# Editing a nanobody against Lactococcus Spx

The target is the Lactococcus transcriptional regulator Spx, or possibly one domain of it: MKPIKFYSRLQSEGKGVFTEQKAKTWLKEHKLAFEEVSIQRLTRDDIIHLLQLSEDGFESIISKRSSLYKNFILNGVLSPSMTLTECIELIQKYPALVRTPIIMDDKKLQVGFNEDSMRKFIPRPHRKVYRNFCLR

The starting nanobody is: QVQLVESGGGLVQAGGSLRLSCGASGTGFEIVSMGWYRQASGKQRELVASILPTGRTRYADSVKGRFTISRDNAKNTVYLQMNSLKPEDTAVYYCKAFVQIGTDFIDYWGQGTQVTVSS

Predicted starting complex, target first:
């Protein structure tokens, strides 16, 4: 099983810092091991995997409130006609375009912090239920 | 700090051609995109053409097929080749550079160069 990866900006002050701390605290409180990785180190394969797990593709991962997003729209750098390759290259060059934290393993993705959505990373309780039956 | 210098404007008869050039100078910046805008008297500034970080170009519908934008990355310079000029192309043409400085992204504008197309 691949470990949980936690992609963040790794900066003391900046976009998404508060949300990143809440998510890390939540993972630690639930004893979920994770590897923290700089958002600037997203690989092409990481982005492809991220997009495969996302419900709405790039729309679900883009930081639409940022001045960067607004300026990229105004300058036509972001457009609906972009190919997948172009979008991946843009994210790798300008990681500030995406929301943080990005939390994923081989099958699950969370962008940002939402306590209910984060529960998907808690291991299934089937093994605990099985043990209880054996003790009856 | 970034400075943009336009050149190549002037007076030309309808059907003629002009080539605009815009060089970006300074230190500590990386060009994200560059382009040309124009403002006719009494009108809002409008996009004419831009070249994106992916190398893809954009054109206003009114200039497609007549104008060509190109870039020389080694010189941080963008060119606008304007062919088949019409009186309606008369405007002040502004170079714009969208640049990255550290973690900031900033628009810089040139001072403008006048293009006048006589009938």

The site on Spx is a helical stretch that includes Leu68, Asn71, Phe72, Leu74 and Asn75, together with loop residues Gly76, Val77 and Tyr94. The nanobody meets it with its three binding loops, CDR1, CDR2 and CDR3. Numbering runs sequentially along each chain and follows no antibody scheme.

All structures and outcomes here come from computational prediction, and none has been confirmed by experiment. Each variant is built on the running best and compared with it. Edits always name nanobody residues.

## CDR2 and the target's Gly76 loop

The first variant is P53I, in CDR2, where the proline rests against the target's Val77. The result is a predicted gain, and this becomes the running best. Ile53 only grazes the target's Tyr94, so direct contacts do not explain the gain; removing proline's rigid ring may let the loop settle better.

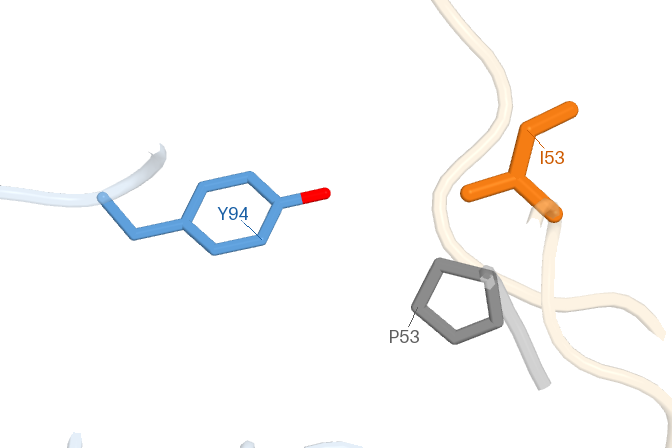
P53I near the target's Tyr94, with the earlier binder overlaid; in all close-ups the old side chain is gray, the new one orange and target residues blue. Only one of the repeated predictions is pictured each time, with dashes for its possible hydrogen bonds; the text follows the consensus of the predictions, so the two can differ.

Next comes R58H. This CDR2 arginine hydrogen-bonds to the backbone of the target's Leu74 and Asn75 and lies against Asn75 and Gly76. The modelled interaction gets weaker, and Arg58 stays. His58 makes no lasting contact, probably because it lacks the reach to donate hydrogen bonds to the carbonyls at the end of the helix.

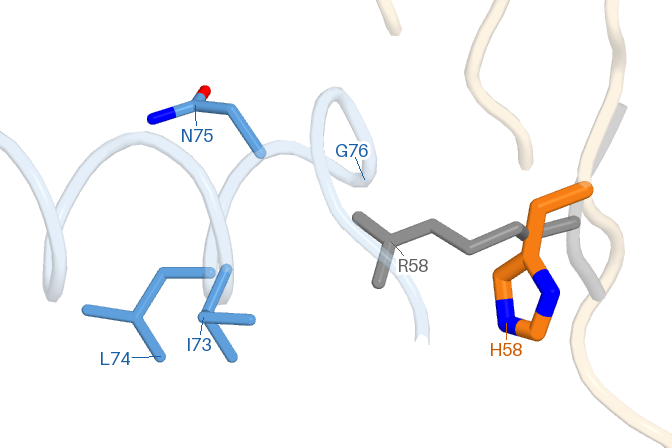
R58H beside the target's Leu74, Asn75 and Gly76.

## CDR3 and the helical face

K96N/F105L changes two CDR3 residues. Lys96 hydrogen-bonds to the target's Asn75, while Phe105 sits against Leu68, Phe72 and Tyr94. The pair brings a large predicted loss, with no reliable placement on Spx. A shortened polar side chain and a missing aromatic ring are both plausible causes.

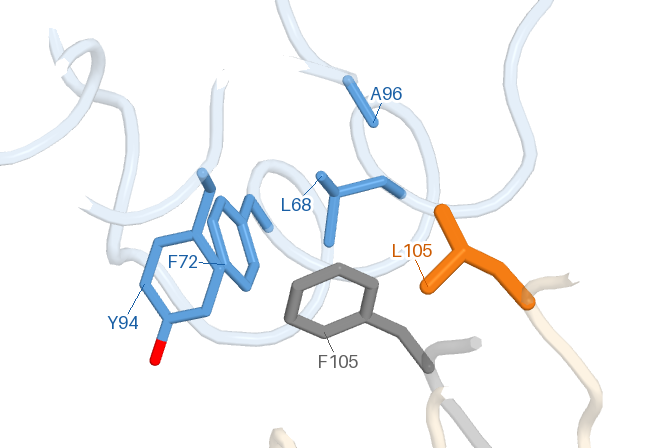
F105L among the target's Leu68, Phe72, Tyr94 and Ala96.

K96S/F105M replaces the same hydrogen-bonding lysine and packed ring with serine and methionine. It is predicted to impair binding severely, and the complex is again uncertain. Methionine is hydrophobic but offers no flat face to the target's aromatics, although the lysine edit could equally be responsible.

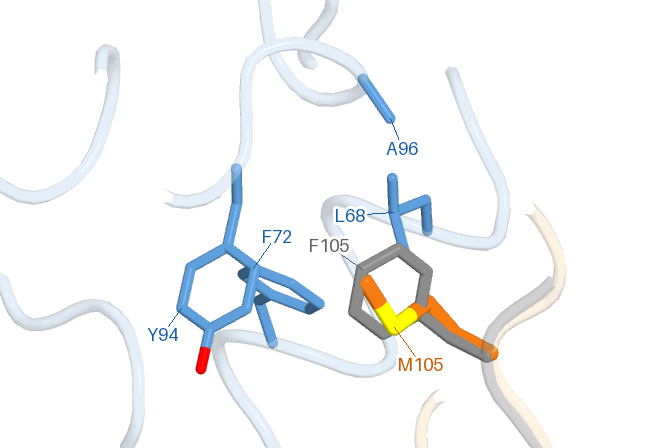
F105M overlaid on the earlier pose, near the target's Leu68, Phe72 and Tyr94.

F98V alters only the CDR3 phenylalanine that touches the target's Asn71, Phe72, Asn75 and Val77. The modelled interaction gets much weaker, leaving no dependable pose. This single edit shows that Phe98 matters, most likely because its ring covers a stretch of helix that valine cannot span.

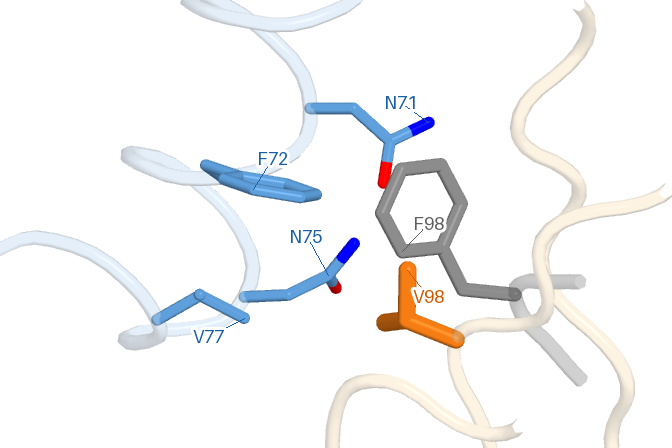
F98V facing the target's Asn71, Phe72, Asn75 and Val77.

S50A/F98Q swaps that ring for a polar amide and trims CDR2's Ser50, which just brushes the target's Asn75. A large predicted loss follows, without a well-defined complex. Losing the ring may be enough to explain it, and the alanine's own effect is unknown.

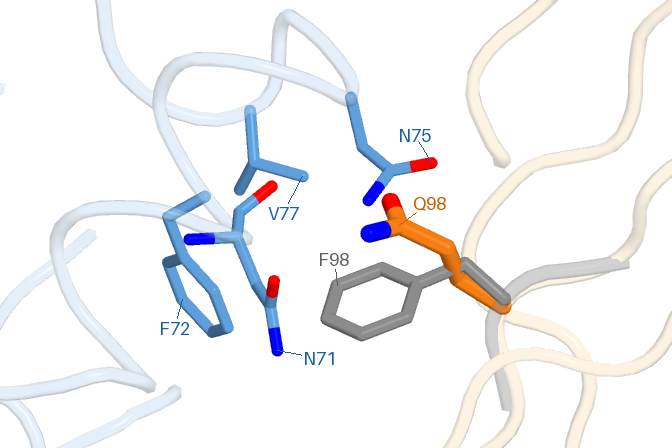
F98Q overlaid on the earlier pose, near the target's Asn71, Phe72 and Asn75.

S50H/F105Y enlarges the serine near the target's Asn75 and adds a hydroxyl to the ring lying on Leu68, Phe72 and Tyr94. Predicted binding falls sharply. Tyr105 keeps those partners and His50 reaches the target's Gly76, but the nanobody's Arg58 loses both its Gly76 contact and its hydrogen bond to Leu74. The histidine may crowd out the arginine, though a cost from the tyrosine cannot be excluded.

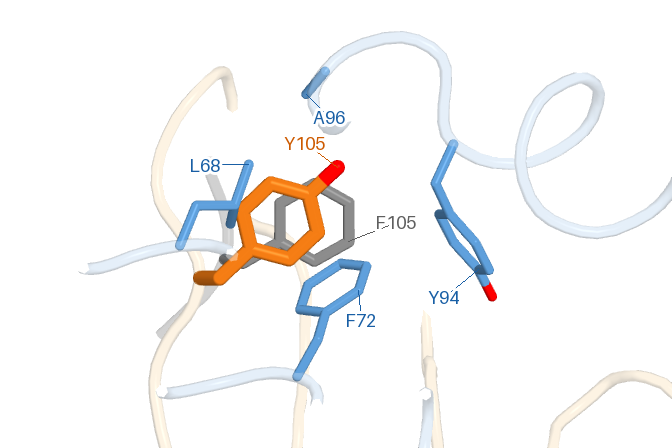
F105Y against the target's Leu68, Phe72 and Tyr94.

## Side chains around the central patch

In S33R/R56S, CDR1's Ser33 starts in faint contact with the target's Asn75, and CDR2's Arg56 forms a salt bridge with the target's Glu86. The variant is predicted to bind far more weakly and has no trustworthy pose. It removes a charge pair and puts a long, charged side chain near the helix, and either could hurt.

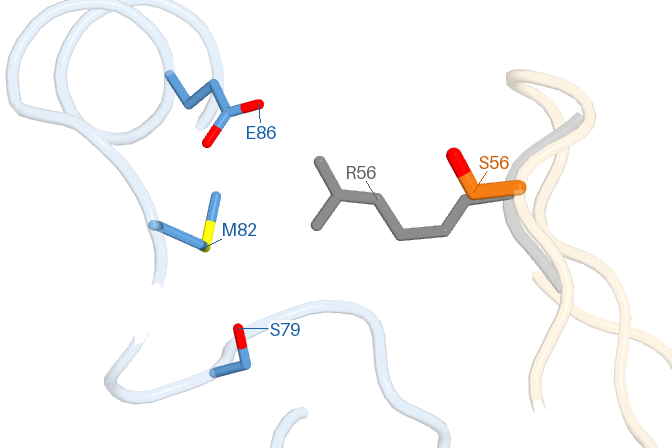
R56S overlaid on the earlier pose, near the target's Ser79, Met82 and Glu86.

D107K reverses the charge of a CDR3 aspartate that hardly touches the target's Asn75. The predicted loss is large, and the nanobody's position becomes uncertain. So faint a contact does not explain this. The negative charge may help organize CDR3, perhaps by balancing the nanobody's own Lys96.

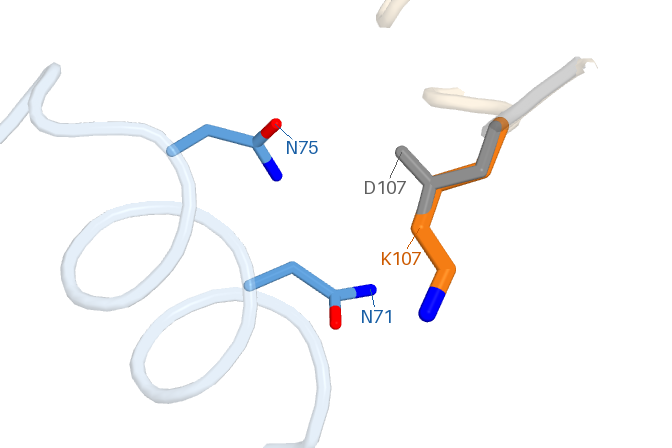
D107K overlaid on the earlier pose, near the target's Asn71 and Asn75.

Q100Y/D107Y places tyrosines at two CDR3 positions with only glancing contacts, Gln100 to the target's Tyr94 and Asp107 to Asn75. The modelled interaction weakens greatly, and no convincing complex emerges. The added bulk may not fit, or the aspartate may again be missed.

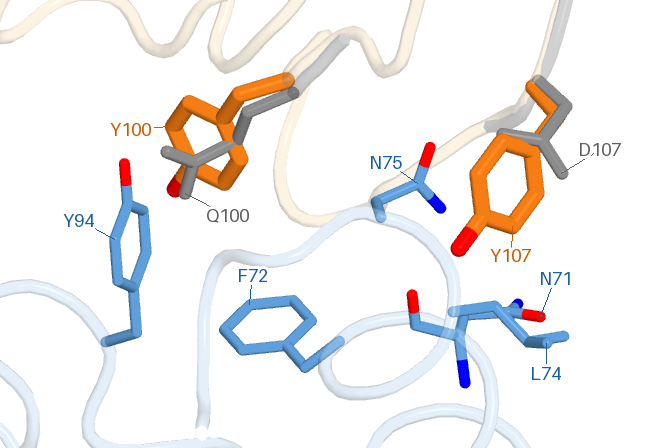
Q100Y/D107Y overlaid on the earlier pose, near the target's Asn71, Asn75 and Tyr94.

R56Q on its own replaces the arginine paired with the target's Glu86. This is predicted to impair binding severely, with no reliable pose. Neutral glutamine cannot form a salt bridge, which suggests that the running best depends on that charge pair in its present orientation.

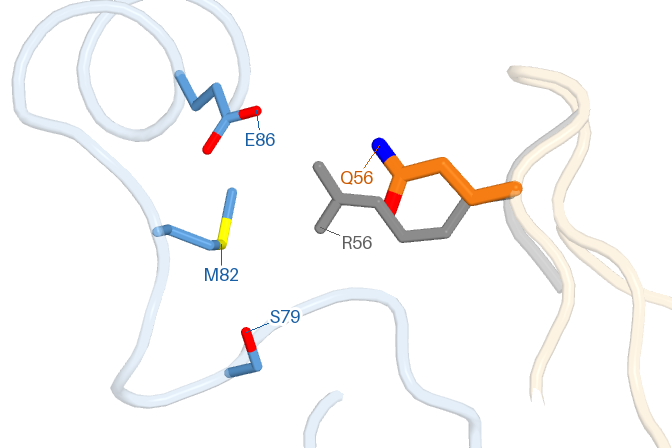
R56Q overlaid on the earlier pose, near the target's Ser79, Met82 and Glu86.

## The surface around the target's Asn71 and Asn75

F98L/F105N replaces both CDR3 rings, which together cover the target's Leu68, Asn71, Phe72, Asn75, Val77 and Tyr94. The outcome is a large predicted loss and an unsettled complex. Leucine and asparagine probably leave much of this surface uncovered, though their separate costs are unknown.

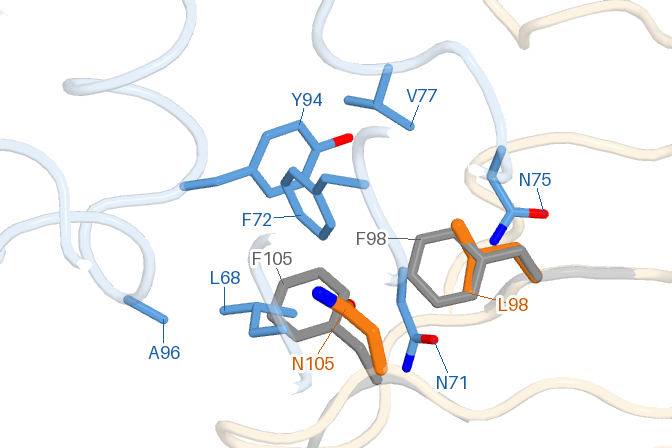
F98L/F105N overlaid on the earlier pose, near the target's Leu68, Asn71, Phe72 and Tyr94.

S33I/T54D changes the CDR1 serine that skims the target's Asn75 and a CDR2 threonine with no persistent contact. The modelled interaction gets stronger, and both edits enter the running best. Ile33 packs against the target's Asn71, Phe72 and Asn75, while Asp54 still has no steady partner. The new packing is a plausible cause, but neither edit is tested alone.

The pose also shifts. The nanobody's Tyr37 now meets Leu74, its Ser50 hydrogen-bonds to Asn75, and its Lys96 switches from Asn75 to Asn71. Its Phe98 leaves Phe72, and its Arg56 gives up the salt bridge, which this orientation apparently does not need.

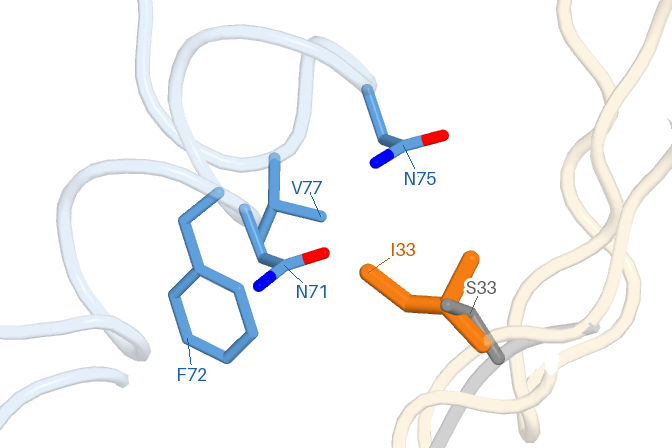
S33I by the target's Asn71, Phe72 and Asn75, with the earlier binder laid onto the new pose.

L52I/K96H edits the CDR2 leucine resting on the target's Val77 and the lysine now bonded to Asn71. It is predicted to improve binding and becomes the running best. Ile52 stays on Val77, and His96 only grazes Asn71. The nanobody's framework Leu47 gains contact with Leu74, while its Phe105 loses a backbone hydrogen bond to the target's Ser67. Better packing around Leu74 may outweigh the lost bonds, but the credit cannot be assigned to either edit.

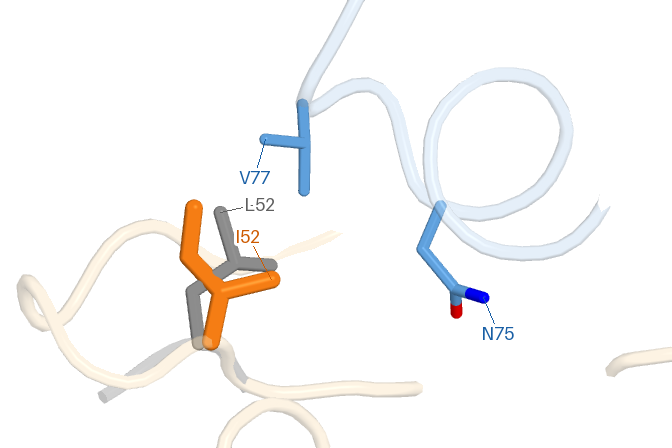
L52I beside the target's Asn75 and Val77.

R58E puts an acid in place of the arginine that bonds to the target's Leu74 backbone and lies on Asn75 and Gly76. Predicted binding drops steeply, and no clear pose remains. Glutamate cannot donate that hydrogen bond and is probably repelled by the carbonyls there, which fits the milder loss with histidine.

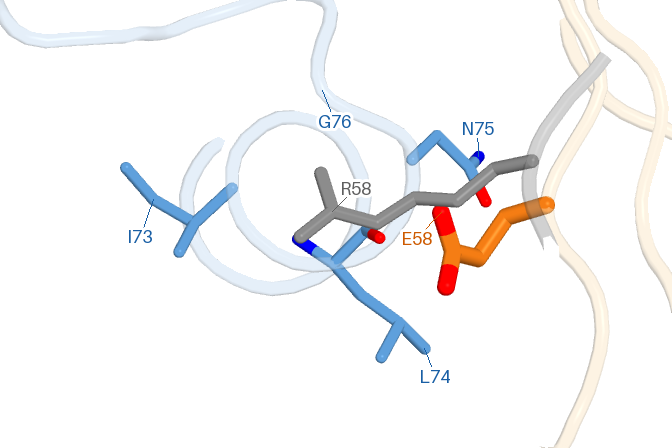
R58E beside the target's Leu74, Asn75 and Gly76.

S50N/D107N alters two hydrogen-bonding residues, Ser50 paired with the target's Asn75 and Asp107 now paired with Asn71. The modelled interaction gets much weaker, so neither edit is kept. Asn50 bonds to the Asn75 backbone and Asn107 still bonds to Asn71, but the nanobody's Tyr37 and Leu47 both come off Leu74. Its Ile33 trades Asn71 for Val77, its Tyr37 bonds to Asn75, and its Phe98 regains Phe72. These new contacts seem not to repay the uncovering of Leu74, and the lost negative charge may also count.

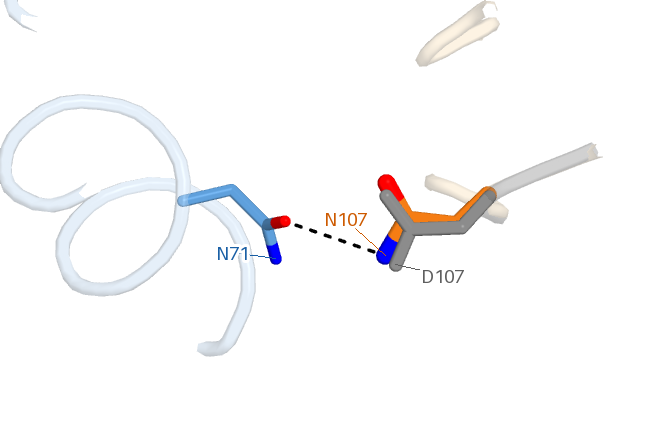
D107N by the target's Asn71, with the earlier binder laid onto the new pose.

## The whole interface

The best design overall carries S33I, L52I, P53I, T54D and K96H. It has a confidently modelled interface and a large predicted gain over the start.

Its sequence is: QVQLVESGGGLVQAGGSLRLSCGASGTGFEIVIMGWYRQASGKQRELVASIIIDGRTRYADSVKGRFTISRDNAKNTVYLQMNSLKPEDTAVYYCHAFVQIGTDFIDYWGQGTQVTVSS

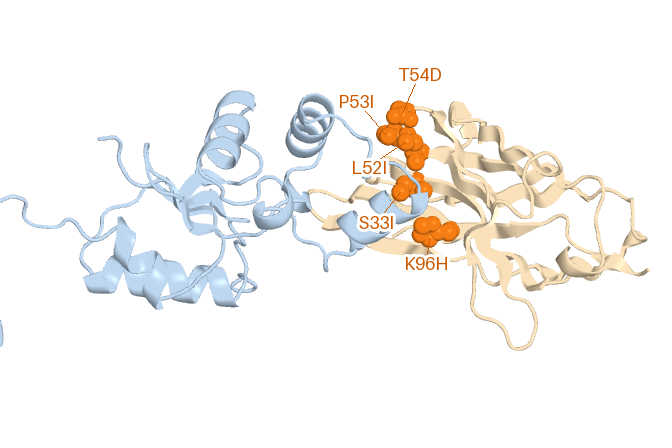
The final complex, with Spx pale blue, the nanobody pale orange and side chains that differ from the start as orange spheres.

Against this site, the predictions favor broad hydrophobic cover along the helix. Nanobody position 98 suits an aromatic ring, which lies on the target's Ser67, Leu68 and Asn71. Phe105 covers Leu68, Tyr94 and Ala96, though it is never changed alone. The favored design also sets aliphatic Val32 and Ile33 against Phe72, Ile52 against Val77, and framework Tyr37 and Leu47 against Leu74.

For polar contacts, the predictions favor a long, positive hydrogen-bond donor at nanobody position 58 for the target's Leu74 backbone. They also support keeping small Ser50 for Asn75 and acidic Asp107 for Asn71. The Arg56 salt bridge appears important only in the earlier pose. They argue against shrinking the CDR3 rings, reversing the charge at 58 or 107, and probably enlarging position 50. New contacts appear to be a poor trade when they cost the nanobody its hold on the target's Leu74.